# Fitting a minibinder to BrxF

A tyrosine in an aspartate-rich loop marks one end of this site on the target, the bacterial BREX-3 system P-loop-containing protein BrxF. Beyond it lie helices that mix leucines and a methionine with polar side chains.

Target sequence: MKLLSTLIKSFNVNMDLLKKITIPIIFCSLEPRLIKLIDECKYQKLSLNLELSKTLLKKEIHNRTQFVTDEVMEIVNSKHGPIFLIDYEMLFDPRYQIDVIKLFCELSRKTQIIVKWCGTFEDNHLIFATPDYSDYHSYNINNYQIICVN

Starting 76-residue minibinder: QKLFTSRVAAGFARSFFKYALGGDDDFDFDLDDDEFEDLLASVVSSSSPVKSLLSEMASLFDDDDRDAFKKFLDSQ

Predicted structure:
């Protein structure tokens, strides 16, 4: 079964929408009004680059790759209330073999998450890097149950 | 010549740099890669604690980016 996504304009985002949505909301752009709205809804900022790094540095170097997804789940599950995901580029590391958008969907089952997309958005694709980089990823939003704000 | 061969390492470096400077959420950079590298070089050359923290965190990069980043830090 093909998952369906929704693309909406930033103007249409309000508090009622944020309170009703249980699937990930991915902001392809942020403007001051949206930043203020996110803050008013008490979203907790979470930097996975920082939090995950702290955990992985404690592990033996050859054990780090196999625990990344588990560590992300534990970090997110330890938070109370809705989460605003920032600084998560480490998840795109090819060594980890993570479908990052799918991971966002899995995380949203236990807590409400919103994400500032760290790459670009073009032709219904969430894009990380460019094709000349080894860590290039392109995600067709129509393959995922998410809301993209552009 | 680019300092990072991956966008993962570039994003990592920015997160660690922000944390090393105090981790204030209001301290947000809107810099391109060249501007960021210039700022990074300036701060690292003047702060041994910042340099040490960044070097430790670089152990999480893949081998190529780790070696390049540590060489960059050592040259400052």

Every structure and binding outcome here is computed, with none measured in a laboratory.

Initially, the binder's first helix runs from the target's Tyr133 loop past target Met90, Asn49 and Leu50. Its third helix meets target Leu56, Leu57 and Arg64. Each design mutates the incumbent, the best binder so far, and is compared with it. Only improvements are carried forward.

## The N-terminal loop and first helix

Does Ser6Lys cost any binding? No, predicted binding holds, and the starting design remains the incumbent. This loop serine only grazes target Tyr133 and Asp135, whereas lysine rests against Asp135. The opposite charges seem well matched, but no salt bridge appears.

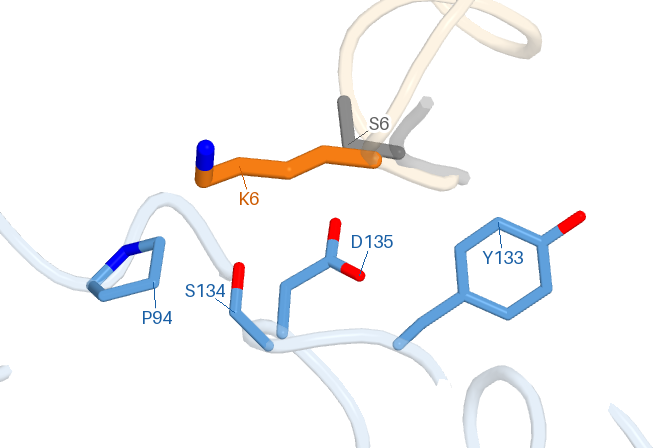
Ser6Lys near target Tyr133 and Asp135, with the old side chain gray, the new one orange and target residues blue. In every panel, a dashed line is a polar contact in that particular model; the text counts only contacts that most of the models share.

True or false: Arg7Met makes a weaker binder? True, far weaker by prediction. At the start of the first helix, arginine lies against target Phe128, Ala129 and Tyr133, and its backbone hydrogen-bonds to target Asp135. The methionine variant cannot be placed reliably, suggesting that this acidic loop prefers a positive charge.

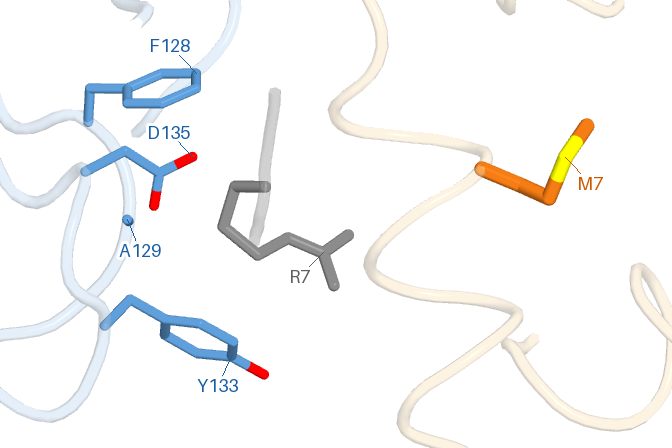
Arg7Met, laid onto the earlier design's pose, beside target Phe128, Ala129, Tyr133 and Asp135.

Phe16Gln: keep or toss? Keep; predicted binding improves, making this the incumbent. Phenylalanine leans from the first helix onto target Leu50 and Ser53, while glutamine hydrogen-bonds to Ser53 and the backbone of target Asn49. Its amide probably satisfies polar groups that the ring cannot.

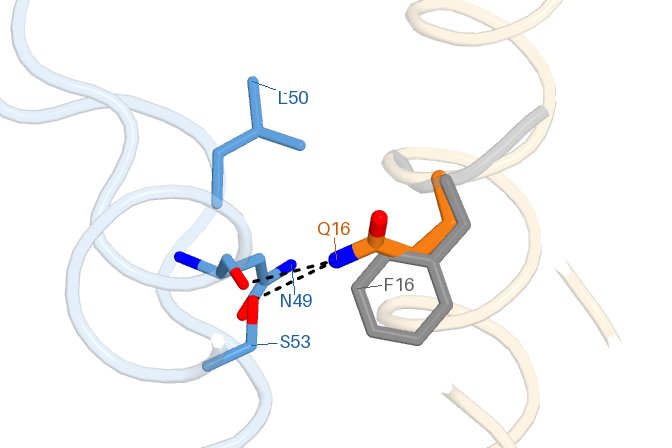
Phe16Gln beside target Asn49, Leu50 and Ser53.

## The helices and their flanking loops

Would Ser6Tyr/Glu56Met/Asp62Trp strengthen the grip? No, the modelled grip weakens greatly. In the incumbent, Ser6 sits near target Asp135, Glu56 touches target Leu57, and Asp62 touches target Arg95. The variant has no dependable placement. Added bulk or lost negative charge could be responsible, but no single mutation can be blamed.

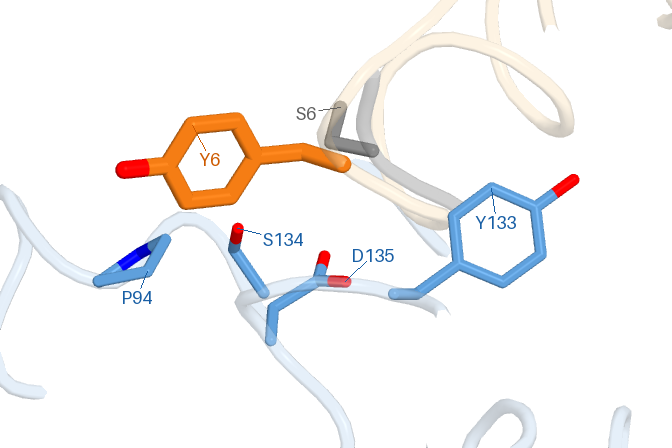
Ser6Tyr near target Pro94, Tyr133, Ser134 and Asp135.

What affinity change is expected from Ser6Asn? A large predicted decrease. Asparagine makes fuller contact with target Asp135 than serine does, and binder Lys18 gains a salt bridge to target Asp87. These contacts do not explain the loss, especially as lysine at position 6 touches Asp135 harmlessly.

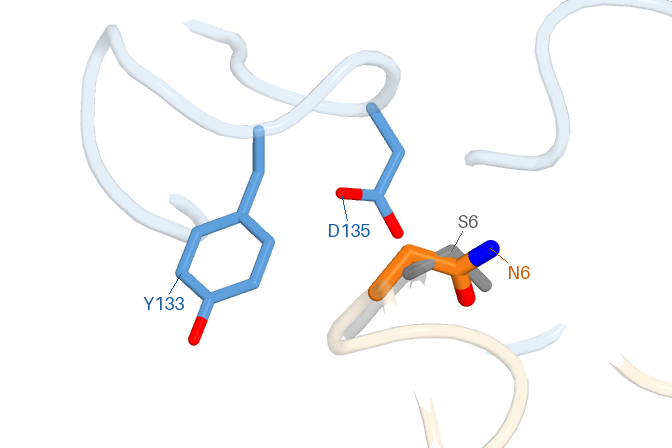
Ser6Asn beside target Tyr133 and Asp135.

What would you expect from Gln16Ile/Tyr19Glu/Leu60Phe? Expect weaker binding. Isoleucine gives up glutamine's hydrogen bonds, and glutamate puts a charge where tyrosine meets the target's nonpolar Leu50. On the third helix, phenylalanine keeps leucine's contacts and also reaches target Met90, while binder Asp62 leaves target Arg95. The missing hydrogen bonds are a plausible cause, though not an isolated one.

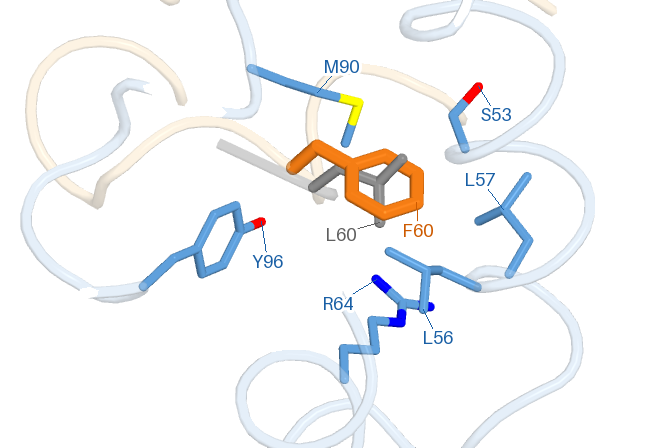
Leu60Phe among target Ser53, Leu56, Leu57, Arg64 and Met90.

Does Phe12Ile/Ser15Arg/Phe61Ile cost any binding? Yes, the predicted loss is large. In the incumbent, Phe12 covers target Asn49, Ser53 and Met90, Ser15 hydrogen-bonds to that asparagine, and Phe61 only brushes target Arg95. Arginine may be too large for the serine's place, but the modelled complex is too uncertain to tell.

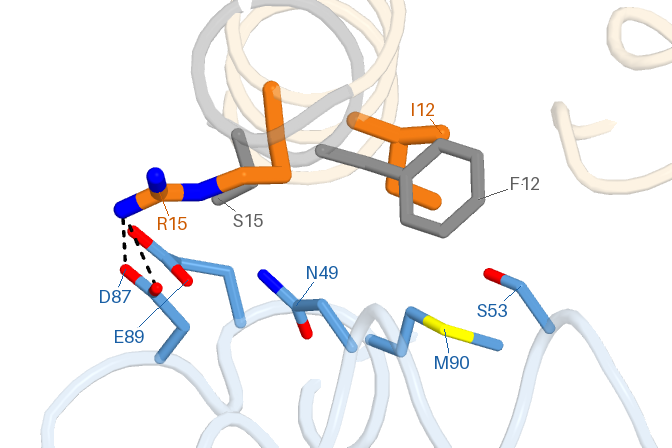
Phe12Ile/Ser15Arg near target Asn49, Ser53, Asp87 and Met90.

True or false: Arg7Glu/Phe12Leu/Phe61Val binds less well than the incumbent? True, far less well by prediction. No trustworthy binding position emerges. Both phenylalanines give way to smaller side chains, and the charge facing the target's acidic loop is reversed. Since replacing binder Arg7 with methionine is damaging alone, the glutamate is the leading suspect.

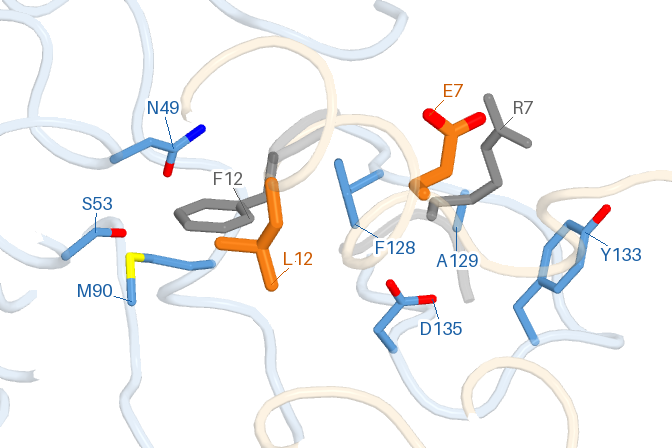
Arg7Glu/Phe12Leu with target Asn49, Met90, Phe128, Tyr133 and Asp135.

## Around the target's acidic loop and Met90

Val8Ala: keep or toss? Keep; computed binding improves, and this becomes the incumbent. From the first helix, valine touches target Glu89, Met90, Phe92, Asp93, Phe128 and Asp135. Alanine retains only the Phe92 contact and the backbone hydrogen bond to Asp135. However, binder Lys2 and Thr5 gain hydrogen bonds to target Asp132 and Ser134, respectively, so the smaller side chain may let the neighboring loop settle closer.

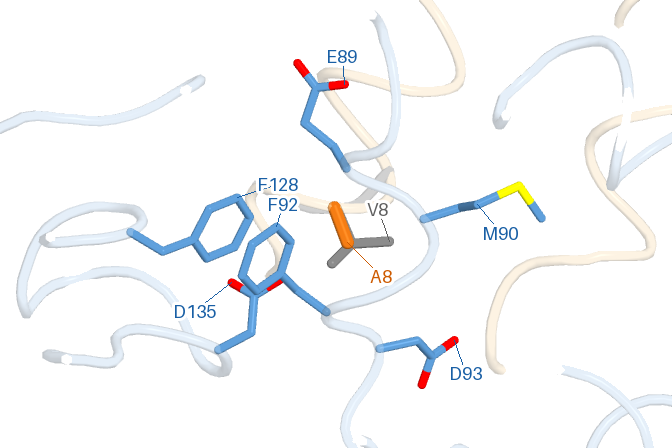
Val8Ala among target Glu89, Met90, Phe92, Asp93, Phe128 and Asp135.

Would Lys2Arg strengthen the grip? No, modelled binding stays roughly level, and the incumbent stands. In the N-terminal loop, either residue forms a salt bridge with target Asp132, hydrogen-bonds to its backbone and lies against target Tyr133. The two long, positive side chains appear interchangeable here.

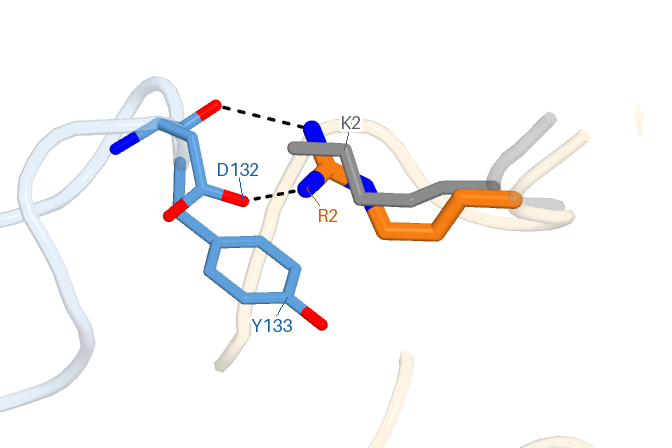
Lys2Arg beside target Asp132 and Tyr133.

What affinity change is expected from Ala8Val/Tyr19Arg/Leu60Met? A predicted decrease. Valine recovers its broad contacts, but binder Lys2 loses hold of target Asp132 and Tyr133, supporting the idea that bulk at position 8 displaces the loop. The other mutations may contribute: arginine brings a charge against target Leu50, and methionine lacks leucine's contact with target Arg64.

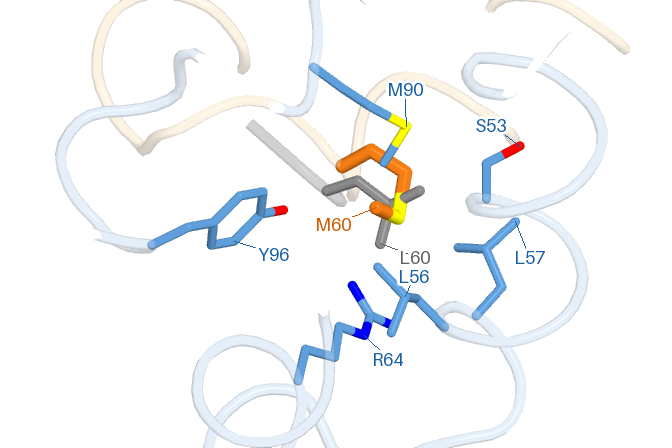
Leu60Met among target Ser53, Leu56, Leu57 and Arg64.

What would you expect from Lys2Arg/Phe12Leu/Ser59Thr? Expect stronger binding; all three mutations pass into the new incumbent. Arginine preserves lysine's contacts, while leucine stays on target Asn49 and Met90 but leaves Ser53. On the third helix, threonine hydrogen-bonds to target Arg64, which serine scarcely reaches.

Elsewhere, the backbone of binder Gly11 gains a hydrogen bond to target Asn49 as binder Gln16 loses its own. Binder Ala8 shifts from target Phe92 to Met90, and binder Met57 leaves target Leu57. Because Lys2Arg alone is neutral, the gain probably involves one or both of its companions.

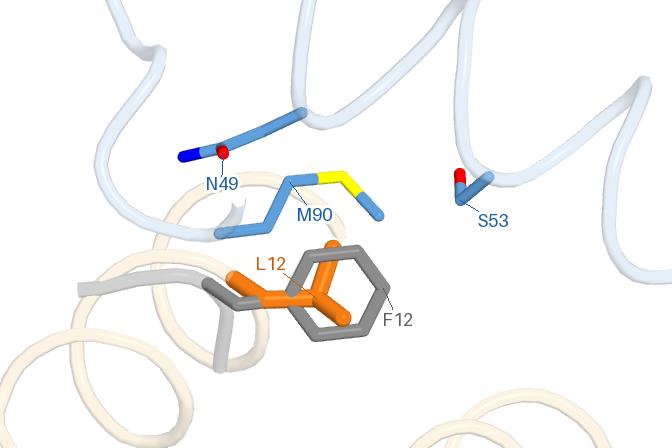
Phe12Leu beside target Asn49, Ser53 and Met90.

## The rim and center of the interface

Does Lys18Arg cost any binding? No, predicted binding holds, and the incumbent stays. By now, neither side chain at this first-helix position keeps a lasting contact with the target. A salt bridge appears between binder Asp26 and target Lys45, without evident benefit.

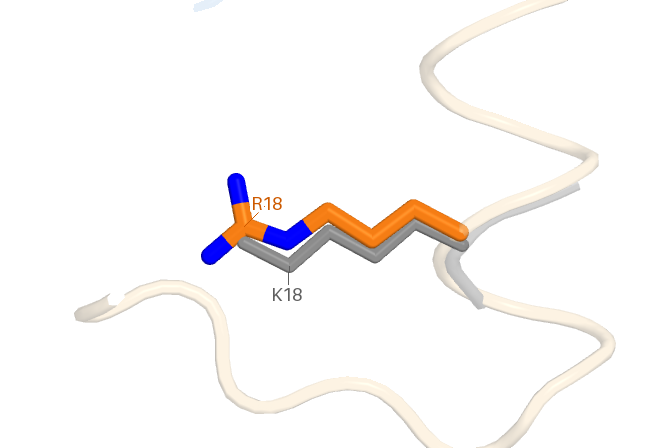
Lys18Arg, with no target residue close enough to draw.

True or false: Arg2Met/Leu60Trp/Asp62Glu weakens binding? True, and the predicted drop is large. Methionine abandons target Asp132 and Tyr133, and binder Thr5 and Arg7 lose hydrogen bonds to the same loop. Tryptophan reaches target Leu52 and Met90 but gives up target Leu57 and the backbone hydrogen bond to target Arg95. Glutamate, like aspartate, touches Arg95. Both the lost charge and the oversized ring could matter.

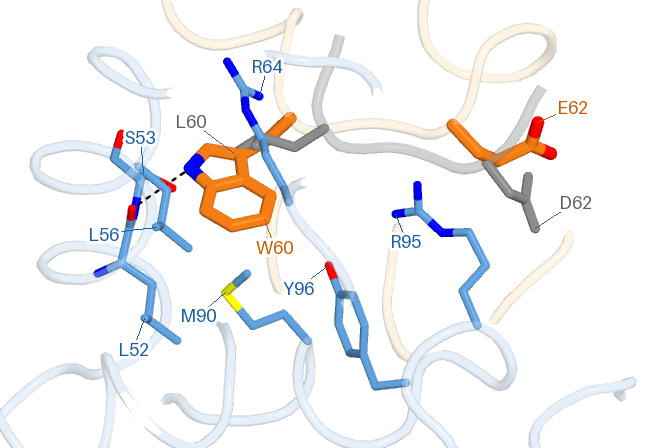
Leu60Trp/Asp62Glu among target Leu52, Leu56, Arg64, Met90 and Arg95.

Arg2Tyr/Ala8Tyr/Leu12Asn: keep or toss? Toss; computed binding worsens sharply. With no reliable placement, the reasons are conjecture. The mutations remove the charge paired with target Asp132, put a ring where even valine seems too large, and set a polar amide against target Met90.

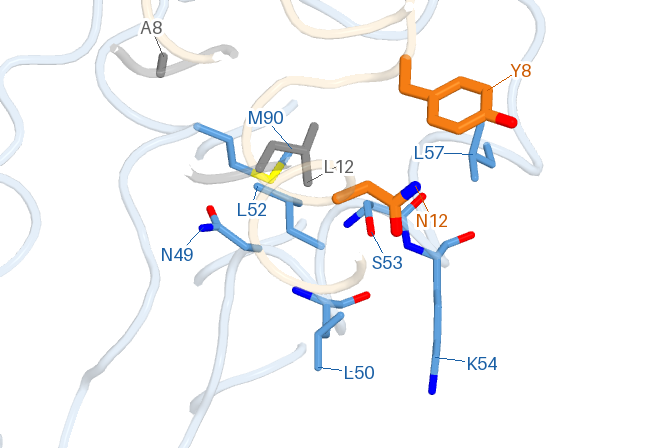
Ala8Tyr/Leu12Asn, laid onto the earlier design's pose, near target Asn49, Ser53 and Met90.

Would Gln16His strengthen the grip? No, predicted binding is about the same, so glutamine stays. Both residues touch target Leu50 and hydrogen-bond to target Ser53, and histidine adds a bond to the backbone of target Asn49. A polar partner for Ser53 may be what counts here.

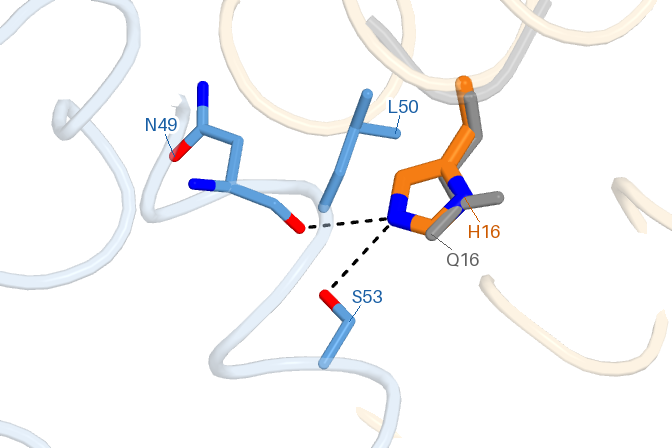
Gln16His beside target Asn49, Leu50 and Ser53.

What affinity change is expected from Thr5Ser/Arg7Lys/Leu12Val? None to speak of in the prediction, so the incumbent remains. Serine preserves the bonds to target Ser134, which rely on backbone atoms. Lysine loses arginine's hydrogen bond to target Tyr133 but keeps its charge and packing. Valine still meets target Asn49 and Met90, and binder Gln16 regains its bond to Asn49. Conserving each position's chemistry appears sufficient.

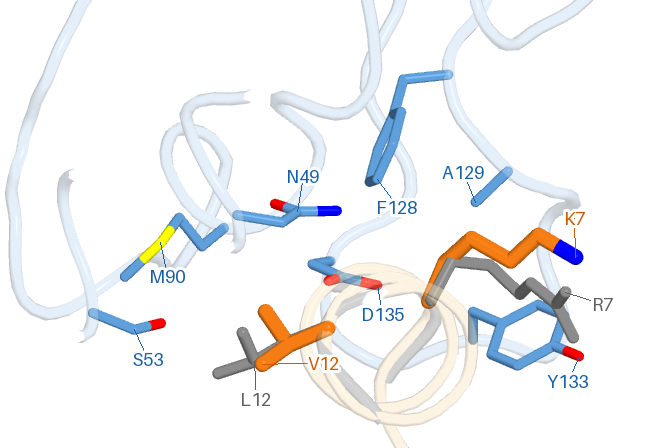
Arg7Lys/Leu12Val with target Asn49, Met90, Phe128, Tyr133 and Asp135.

## The whole interface

The best design carries Lys2Arg/Val8Ala/Phe12Leu/Phe16Gln/Ser59Thr and is predicted to bind far better than the starting one.

Final sequence: QRLFTSRAAAGLARSQFKYALGGDDDFDFDLDDDEFEDLLASVVSSSSPVKSLLSEMATLFDDDDRDAFKKFLDSQ

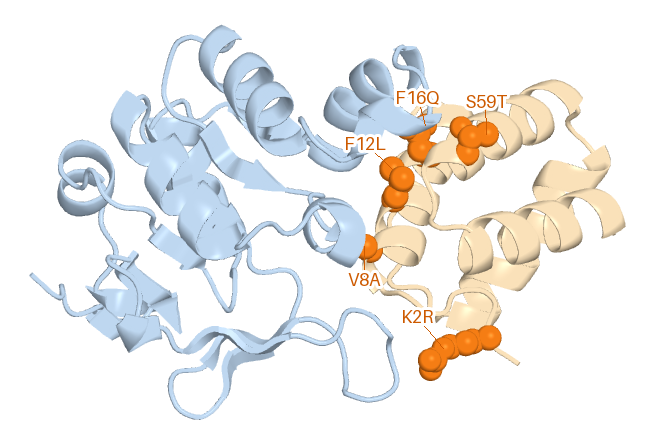
The final complex, with the target pale blue, the binder pale orange and side chains that differ from the start as orange spheres.

What does BrxF want from a binder? Along the target's Asp132 to Asp135 loop, the predictions favor arginine or lysine at binder positions 2 and 7, backbone hydrogen bonding at 5, and a small alanine at 8. Further along, they favor a nonpolar residue such as leucine or valine at 12 against target Met90, and glutamine or histidine at 16 facing target Ser53. Binder Ser15 and Tyr19 persist beside target Asn49 and Leu50. On the third helix, the favored pair is binder Thr59, bonding to target Arg64, and Leu60, resting among the target's leucines. Evidence for positions 5, 12, 15, 19, 59 and 60 comes only from combined mutations.

The predictions argue against losing the positive charge at 7, placing asparagine at 6 or enlarging 8, and more tentatively against an uncharged residue at 2 or an aromatic one at 60. Extra contacts alone do not ensure better predicted binding, and a smaller side chain may help by letting its neighbors reach the target.